Interviewer: The target is dynein light chain, and the binder is a nanobody, numbered straight along its chain.
Target sequence: MGSSTDRTVTVKSVDMSQEMQSDALEITNRAVEQFTMEKDIAAQIKREFDKKFQPTWHCIVGKSFGSYVTHETRHFIYFYIGNLAVLLFKSG
Starting nanobody: QVQLQESGGGLVQAGGSLRLSCAGSGRLSGQKTVAWFRQAPGKEREFVSSILMRNGLLVYRDSVKGRFTIARDNAANAVYLQMNSLKPEDTAVYYCAALAYGRSEFYWGQGTQVTVSS

Backbone model:
């Protein structure tokens, strides 16, 4: 113990099935282990969600940002993994 | 299918602590997710906390972060929810739930009552 793999997730806002939520968190955890750039993390999450749950997903990753989006019902999650904020939603 | 049994609920004063336990009839470490939910009378069941079993990722709803801690003990085949700094709004029936790989719905325990008095 004592590595950067000890992460805690805080769900700030969610309108999403629990299965889909669980997938979002697992995919995000792998993405943050694989990539360091926020844009690459977001791209990976978006690509995996488009593949598994069909287009079109959008993902924003950063430490601090404001957002205002329109999303399909039951296809939205906003959460922190550690200090990194992740917005993931389907629109279009 | 795993069967789940909660224990550790009770009556506690605001600011107090309780520890909930969830025991499984089958191996909890083989589930995708083990989670705690709660339901107050007249309200929808709401997510409280979970562990993703493969990687150990701990997940909390915002309102309980820093007060509640989820943990697992694979040898005892159990998952725990340590609840500190309890508030009257935490009053609810708490349910343990497990999500298996390939399923879209949780398997639920029977629930344990937590009552926080002021």
């Amino acid at each position: 113990m004592g590595s950067s793999t000890d992460r805690t997730v805080t769900v700030k806002s969610v309108d999403m099935s629990q299965e889909m939520q669980s997938d979002a968190l697992e995919i995000t955890n792998r993405a943050v282990e694989q990539f360091t750039m926020e844009k690459d993390i977001a791209a990976q999450i978006k690509r995996e969600f488009d593949k598994k749950f069909q287009p079109t997903w959008h993902c924003i990753v950063g430490k601090s940002f404001g957002s205002y989006v329109t999303h399909e019902t039951r296809h939205f999650i906003y959460f922190y993994i550690g200090n990194l904020a992740v917005l993931l939603f389907k629109s279009g | 299918q795993v069967q789940l049994q909660e224990s550790g609920g009770g009556l506690v004063q605001a600011g107090g602590s309780l520890r909930l336990s969830c025991a499984g009839s089958g191996r909890l470490s083989g589930q995708k997710t083990v989670a705690w939910f709660r339901q107050a009378p007249g309200k929808e069941r709401e997510f409280v906390s979970s562990i993703l079993m493969r990687n150990g990722l701990l997940v909390y709803r915002d309102s309980v972060k820093g007060r509640f801690t989820i943990a697992r003990d694979n040898a005892a085949n159990a998952v725990y929810l340590q609840m500190n700094s309890l508030k009257p709004e935490d009053t609810a029936v708490y349910y343990c739930a497990a999500l298996a790989y390939g399923r879209s719905e949780f398997y639920w325990g029977q629930g344990t009552q937590v009552t926080v008095s002021s």
The structures and the changes in binding discussed here are a computational model's predictions, not laboratory observations. The first variant carries two mutations, L58→S in CDR2 and S104→T in CDR3. Is it affinity-enhancing, affinity-reducing or neutral toward the target?

Designer: Affinity-reducing, by prediction, so the starting design remains the best design so far. The backbone of binder residue 58 pairs with the backbone of the target's V9, and S58 keeps that pairing. Residue 104 only grazes the target's E19, before and after. The listed contacts therefore don't explain the loss; giving up the greasy L58 side chain may contribute.

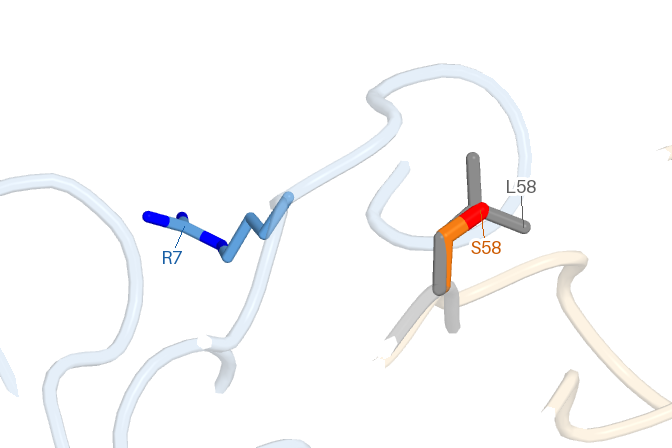
Close-up of L58→S, with the old side chain in gray, the new one in orange and the target's R7 in blue. In every panel, a dashed line is a polar contact in that particular model; a bond that most other predictions lack is treated as absent in the text.

Interviewer: The next variant combines L52→T and L58→M in CDR2 with S104→R in CDR3. Is it a stronger binder than the best design so far, or a weaker one?

Designer: A weaker one, the model predicts, and it is not carried forward. L52 lies against the target's L25 and E26, while T52 has no lasting contact there. M58 keeps the backbone pairing with V9, and R104 now rests on E19. That new contact doesn't make up the difference, perhaps because T52 is too small and polar to replace leucine beside L25.

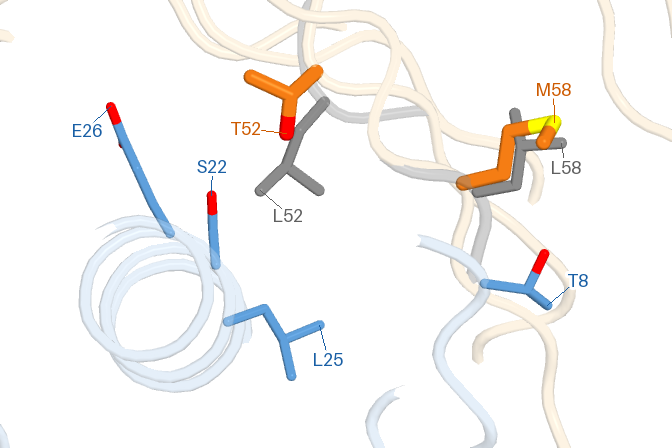
Close-up of L58→M and L52→T, with the target's T8, S22, L25 and E26.

Interviewer: Now a single mutation in CDR2, R54→H. Is it a neutral change as far as binding goes?

Designer: Yes, neutral, or close to it, in the prediction, and the starting design stays in place. R54 makes no steady contact with the target. H54 does settle against the target's E26, but that contact seems to add little.

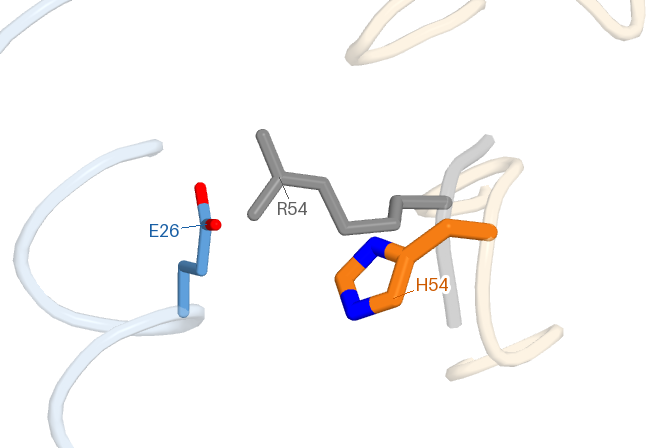
Close-up of R54→H, with the target's E26.

Interviewer: Two neighbors in CDR2 change next, L58→G and V59→I. Would they leave the binder binding the target any differently from the best design so far?

Designer: Yes, more weakly, according to the model, so they are dropped. The whole pose shifts. The backbone at 58 gives up its pairing with V9 and bonds to the target's D6 and R7 instead. I59 still touches V9 and L25, as V59 did, but T33 loses its hydrogen bond to S22 and L52 moves off L25. Glycine's flexibility may help the strand slip, though the pair can't be separated here.

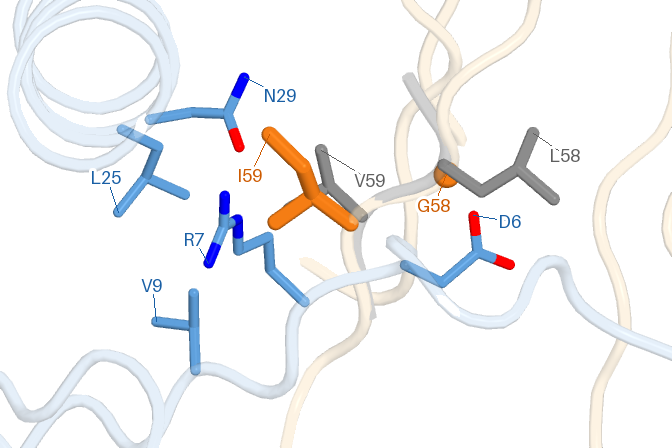
Close-up of V59→I and L58→G, the old binder laid onto the new pose, with the target's D6, R7, V9, L25 and N29.

Interviewer: The next variant has V59→N in CDR2 and L99→R in CDR3. True or false: relative to the best design so far, it would favor binding to the target.

Designer: False; it is predicted to disfavor binding, and by a large margin. The starting design carries on. V59 sits against the target's V9 and L25, and L99 against E19. For the variant, the model finds no pose it trusts, so there are no new contacts to read. A polar N59 is a poor match for V9 and L25, but R99 could share the blame.

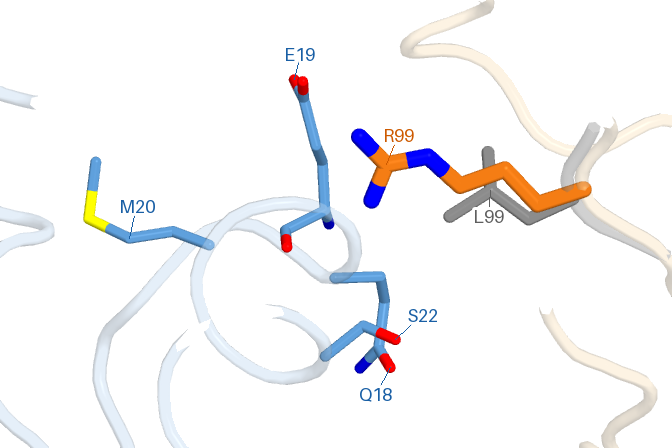
Close-up of L99→R, the variant laid onto the earlier design's pose, with the target's Q18, E19, M20 and S22.

Interviewer: Next, L52→K in CDR2 with S104→W in CDR3. Does binding rise?

Designer: No, it falls steeply in the prediction, and the best design so far is unchanged. L52 had been in contact with L25 and E26, and S104 just brushed E19. Again the model can't place the variant reliably. K52 could attract E26 but would put a charge beside the greasy L25, and W104 is far larger than serine. Either might be the problem.

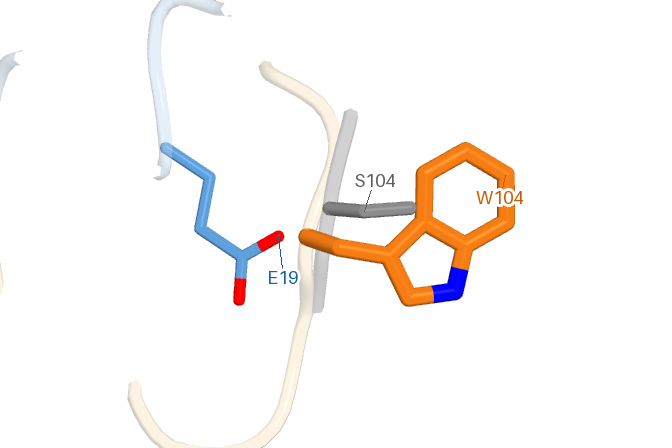
Close-up of S104→W, the variant laid onto the earlier design's pose, with the target's E19.

Interviewer: Three mutations now: R54→K and V59→I in CDR2, and S104→L in CDR3. How would you classify the variant: affinity-enhancing, affinity-reducing or neutral?

Designer: Affinity-reducing, as modelled, and it is set aside. K54 is as free of the target as R54 was, and I59 keeps V59's contacts with V9 and L25. L104 gains a contact with E19, though a greasy side chain is a doubtful partner for an acid. The binder's K32 also moves away from the target's K52, a like charge, yet that relief doesn't rescue the variant.

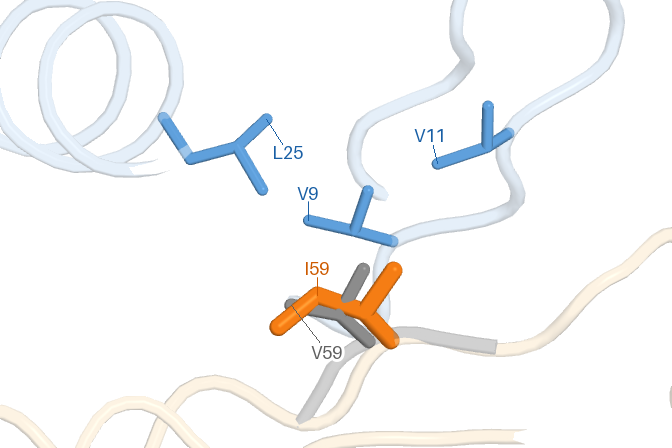
Close-up of V59→I, with the target's V9, V11 and L25.

Interviewer: The next three mutations are all in CDR2: L52→R, R54→E and L57→V. Which describes the variant better, a stronger binder or a weaker one?

Designer: A much weaker one, by prediction, so the starting design still leads. L52 touches L25 and E26, L57 touches the target's R7, V9 and N29, and R54 touches nothing steadily. The variant's pose is too uncertain to interpret. R52 brings a charge to L25, and V57 is smaller than leucine, but nothing here isolates either effect.

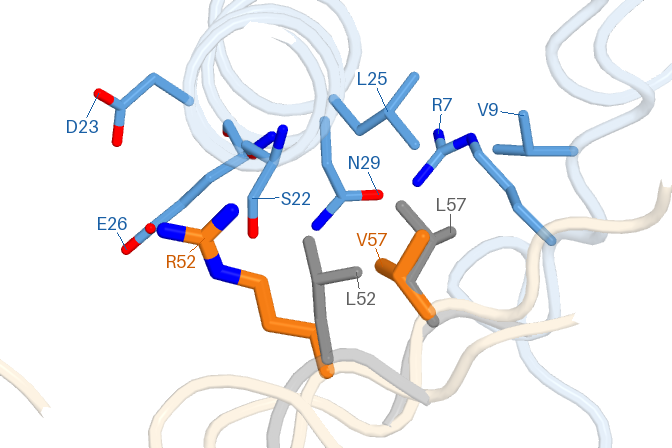
Close-up of L57→V and L52→R, the variant laid onto the earlier design's pose, with the target's R7, V9, S22, D23, L25, E26 and N29.

Interviewer: L52→K and L58→K in CDR2 are now joined by F106→W in CDR3. Is this a neutral change as far as binding goes?

Designer: No, it's strongly detrimental in the model, and it is not kept. In the starting design, L52 meets L25 and E26, residue 58 pairs with V9 through its backbone, and F106 lies on the target's Q18. The model offers no dependable pose for the variant. Two added positive charges in a largely greasy stretch of CDR2 are a plausible cause, but F106→W can't be cleared.

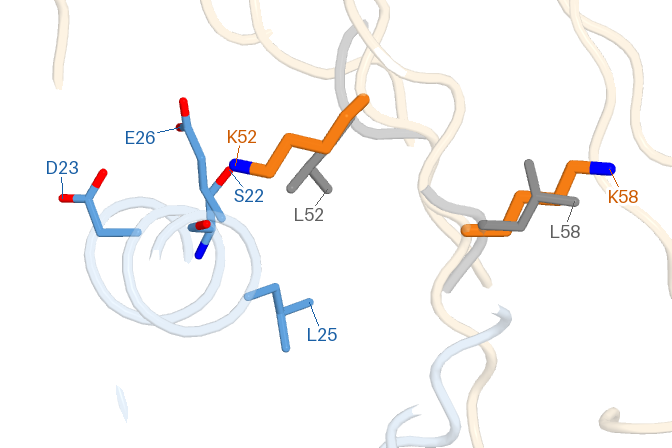
Close-up of L58→K and L52→K, the variant laid onto the earlier design's pose, with the target's S22, D23, L25 and E26.

Interviewer: Next come N55→K and L57→W in CDR2, with L99→N in CDR3. Would the variant bind the target any differently from the best design so far?

Designer: Yes, more weakly, the prediction says, and the starting design holds its place. Two of the changes look helpful on paper: K55 forms a salt bridge with the target's E33, and W57 keeps L57's contacts while reaching V32 and I81. N99, however, loses L99's contact with E19 and only skims S22. The shorter N99 may cost something, but the contacts don't settle it.

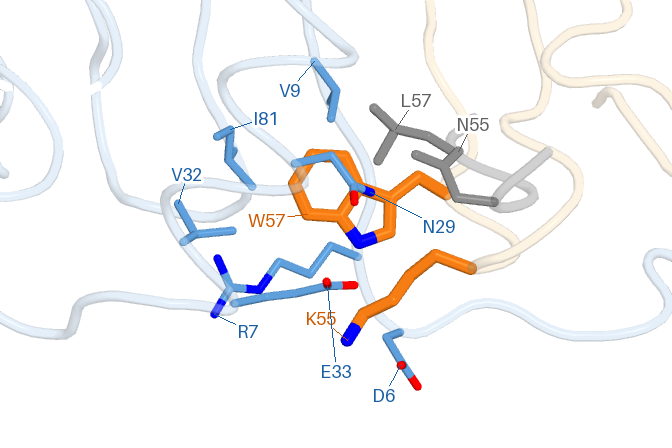
Close-up of L57→W and N55→K, with the target's D6, R7, V9, N29, V32, E33 and I81.

Interviewer: Now R54→Y in CDR2 and S104→A in CDR3. True or false: the variant would favor binding to the target.

Designer: False; binding is predicted to be about the same, so nothing is carried forward. Neither R54 nor Y54 holds a steady contact, and A104 grazes E19 much as S104 did. With so little contact at either position, a small effect is reasonable.

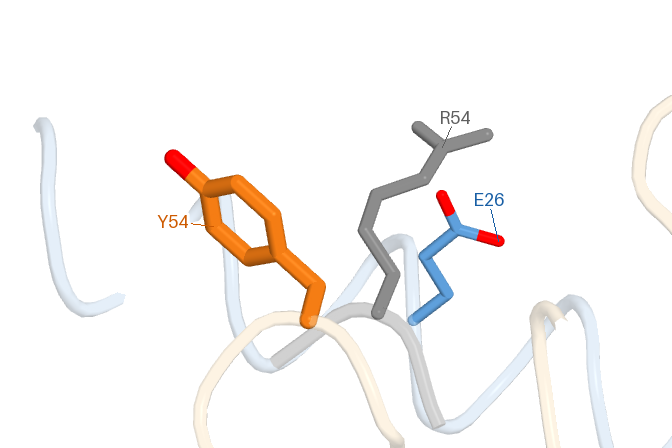
Close-up of R54→Y, with the target's E26.

Interviewer: Two CDR2 mutations follow, L57→D and V59→W. Does binding rise?

Designer: No, the model has it falling sharply, and the starting design remains the reference. L57 lies on R7, V9 and N29, and V59 on V9 and L25. The variant gives no trustworthy pose. D57 puts a charge where a greasy side chain met V9, and W59 is much bulkier than valine, so either could be responsible.

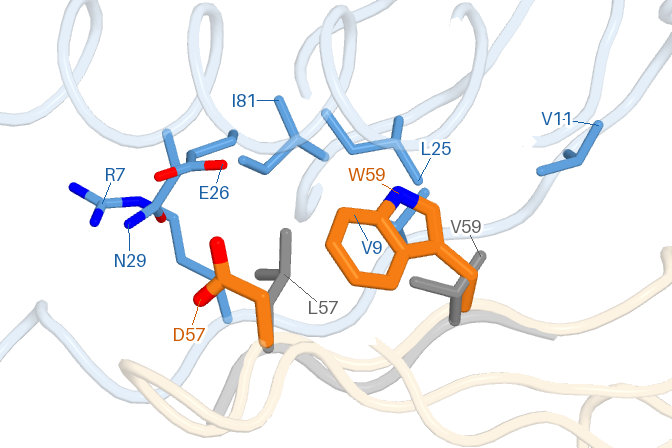
Close-up of L57→D and V59→W, the variant laid onto the earlier design's pose, with the target's R7, V9, V11, L25, E26, N29 and I81.

Interviewer: K32→R in CDR1 is paired with L99→Q in CDR3. Affinity-enhancing, affinity-reducing or neutral?

Designer: Affinity-enhancing, by prediction, and this variant becomes the best design so far. K32 has a salt bridge with the target's D23 but sits near the like-charged K52. R32 bridges both D23 and E26 and also touches S22. Q99 only lightly touches E19 and S22, where L99 had rested on E19. The second acidic partner for R32 is a likely reason, though the two mutations arrive together.

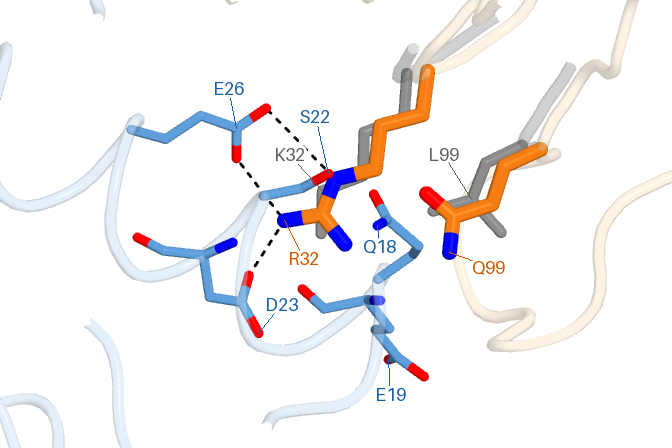
Close-up of K32→R and L99→Q, with the target's Q18, E19, S22, D23 and E26.

Interviewer: Starting from that design, R32→H in CDR1 comes with S104→T in CDR3. Is the variant a stronger binder or a weaker one?

Designer: A far weaker one, the model predicts, so R32 and S104 stay. H32 keeps a hydrogen bond and contact with E26 but loses the salt bridge to D23 and the contact with S22. T104 sits more firmly on E19. Histidine is shorter and less reliably charged than arginine, which probably matters, but S104→T is a second change.

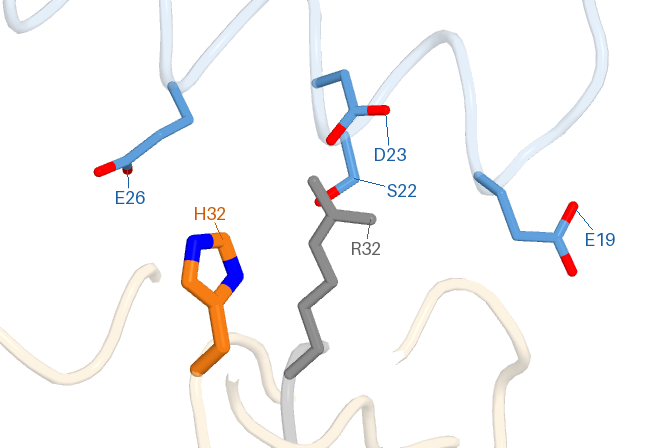
Close-up of R32→H, with the target's E19, S22, D23 and E26.

Interviewer: L58→K in CDR2 is now tried alone. Is it neutral for binding?

Designer: No, it's detrimental in the prediction, and L58 is retained. The backbone pairing with V9 survives, and one with R7 is added, so the contacts don't account for the loss. One possibility is that a lysine is unwelcome near the positively charged R7.

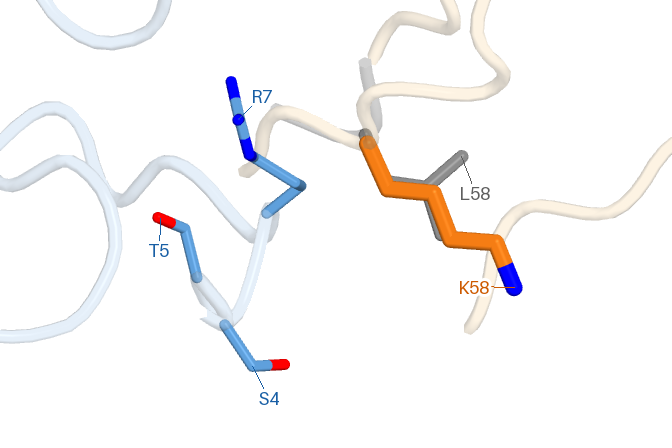
Close-up of L58→K, with the target's S4, T5 and R7.

Interviewer: Another single mutation in CDR2, N55→S. Would it leave the binder binding any differently?

Designer: Yes, more strongly, as computed, and it is carried forward as the new best design so far. The contacts hardly show why: N55 lightly touches E26 and N29, and S55 lightly touches R7 and N29. Serine's smaller size may suit the spot, but that is a guess.

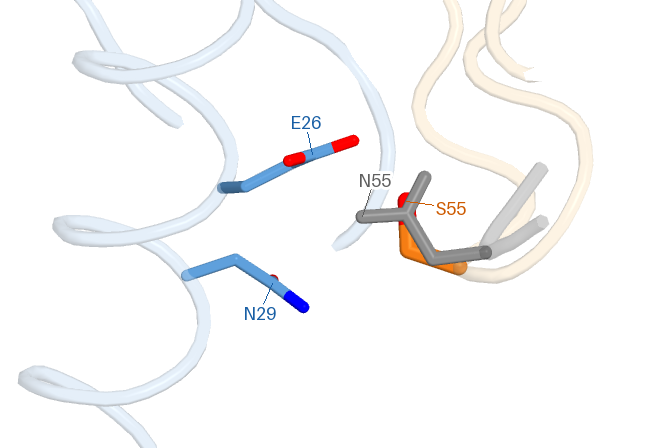
Close-up of N55→S, with the target's E26 and N29.

Interviewer: Three more CDR2 mutations are added to it: L52→F, M53→N and G56→S. True or false: the variant would favor binding to the target.

Designer: True, according to the model, and it takes over as the best design so far. F52 keeps L52's contacts with L25 and E26 and adds S22, as a larger aromatic ring plausibly could. Residue 53 has no steady contact either way, and residue 56 still just touches R7. Elsewhere, S55 gains a hydrogen bond to E26 and Q99 gains one to S22, while T33 loses its own to S22. The three mutations aren't separated.

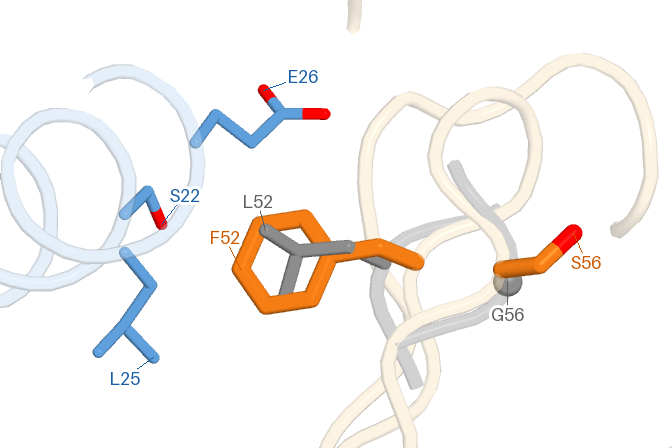
Close-up of L52→F and G56→S, with the target's S22, L25 and E26.

Interviewer: Q99→L in CDR3 now puts leucine back at that position, by itself. Does binding rise?

Designer: No, it is predicted to fall, so Q99 stays. Q99 hydrogen-bonds to S22, and L99 can only brush past it, since leucine's side chain can't form that bond. S55 also loses its contacts with E26.

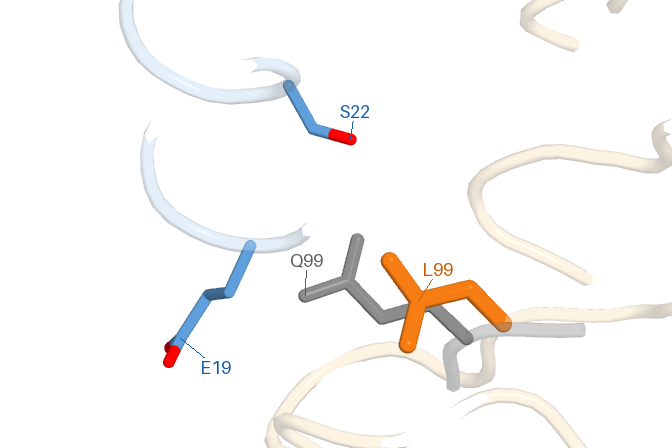
Close-up of Q99→L, with the target's E19 and S22.

Interviewer: The last variant has L57→V and L58→I in CDR2. Affinity-enhancing, affinity-reducing or neutral?

Designer: Strongly affinity-reducing, in the model's estimate, and it is not adopted. L57 touches R7, V9, L25 and N29; V57 reaches only N29, as its smaller size might suggest. I58 keeps the backbone pairing with V9 but loses the one with R7, and S55 again loses E26. The two mutations can't be told apart.

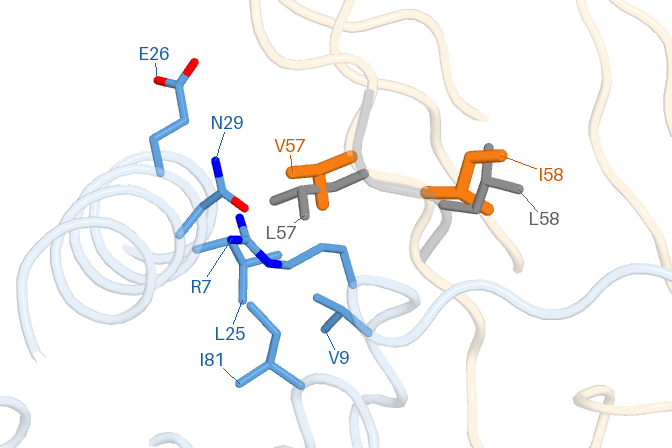
Close-up of L57→V and L58→I, with the target's R7, V9, L25, E26, N29 and I81.

Interviewer: Which design finishes as the best?

Designer: The one carrying K32→R, L99→Q, N55→S, L52→F, M53→N and G56→S, predicted to bind far more strongly than the starting nanobody.
Final nanobody: QVQLQESGGGLVQAGGSLRLSCAGSGRLSGQRTVAWFRQAPGKEREFVSSIFNRSSLLVYRDSVKGRFTIARDNAANAVYLQMNSLKPEDTAVYYCAAQAYGRSEFYWGQGTQVTVSS

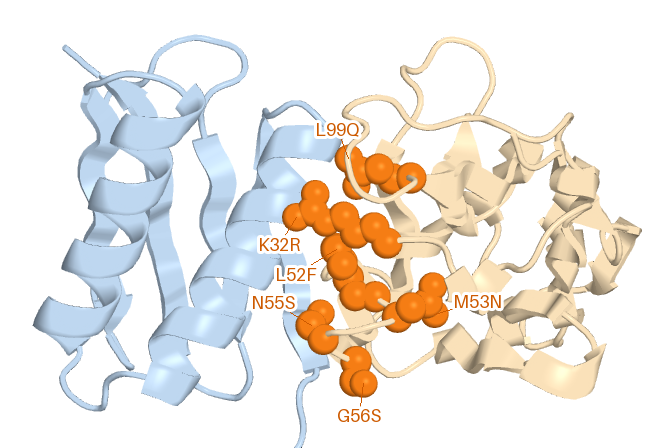
The whole final complex, with the target in pale blue, the binder in pale orange, and the side chains that differ from the start as orange spheres.

Interviewer: What does this target want from a binder?

Designer: The predictions favor three things. First, a greasy CDR2 surface for V9 and L25: an aromatic or large aliphatic side chain at 52, leucine at 57 and valine at 59. Every replacement tried at 57 or 59 came out weaker, though always alongside other mutations, and so did polar or charged residues at 52. Second, partners for the helix carrying S22, D23 and E26: arginine at 32, and a side chain at 99 that can hydrogen-bond to S22. Glutamine beats leucine there when tested alone. Third, backbone pairing with the strand at V9 and V11, through residues 58 and 60. That pairing isn't enough by itself, because L58→K keeps it and still loses.

D62, with its salt bridge to K12, and K65, on T10, also belong to the predicted interface, but neither was varied. Position 54 tolerates histidine, and small serine suits 55. At 104, nothing larger than serine appeared in a better design, though its effect was never isolated. The main things to avoid are lysine at 58 and, with less certainty, charge at 52 or 57 and bulk at 59.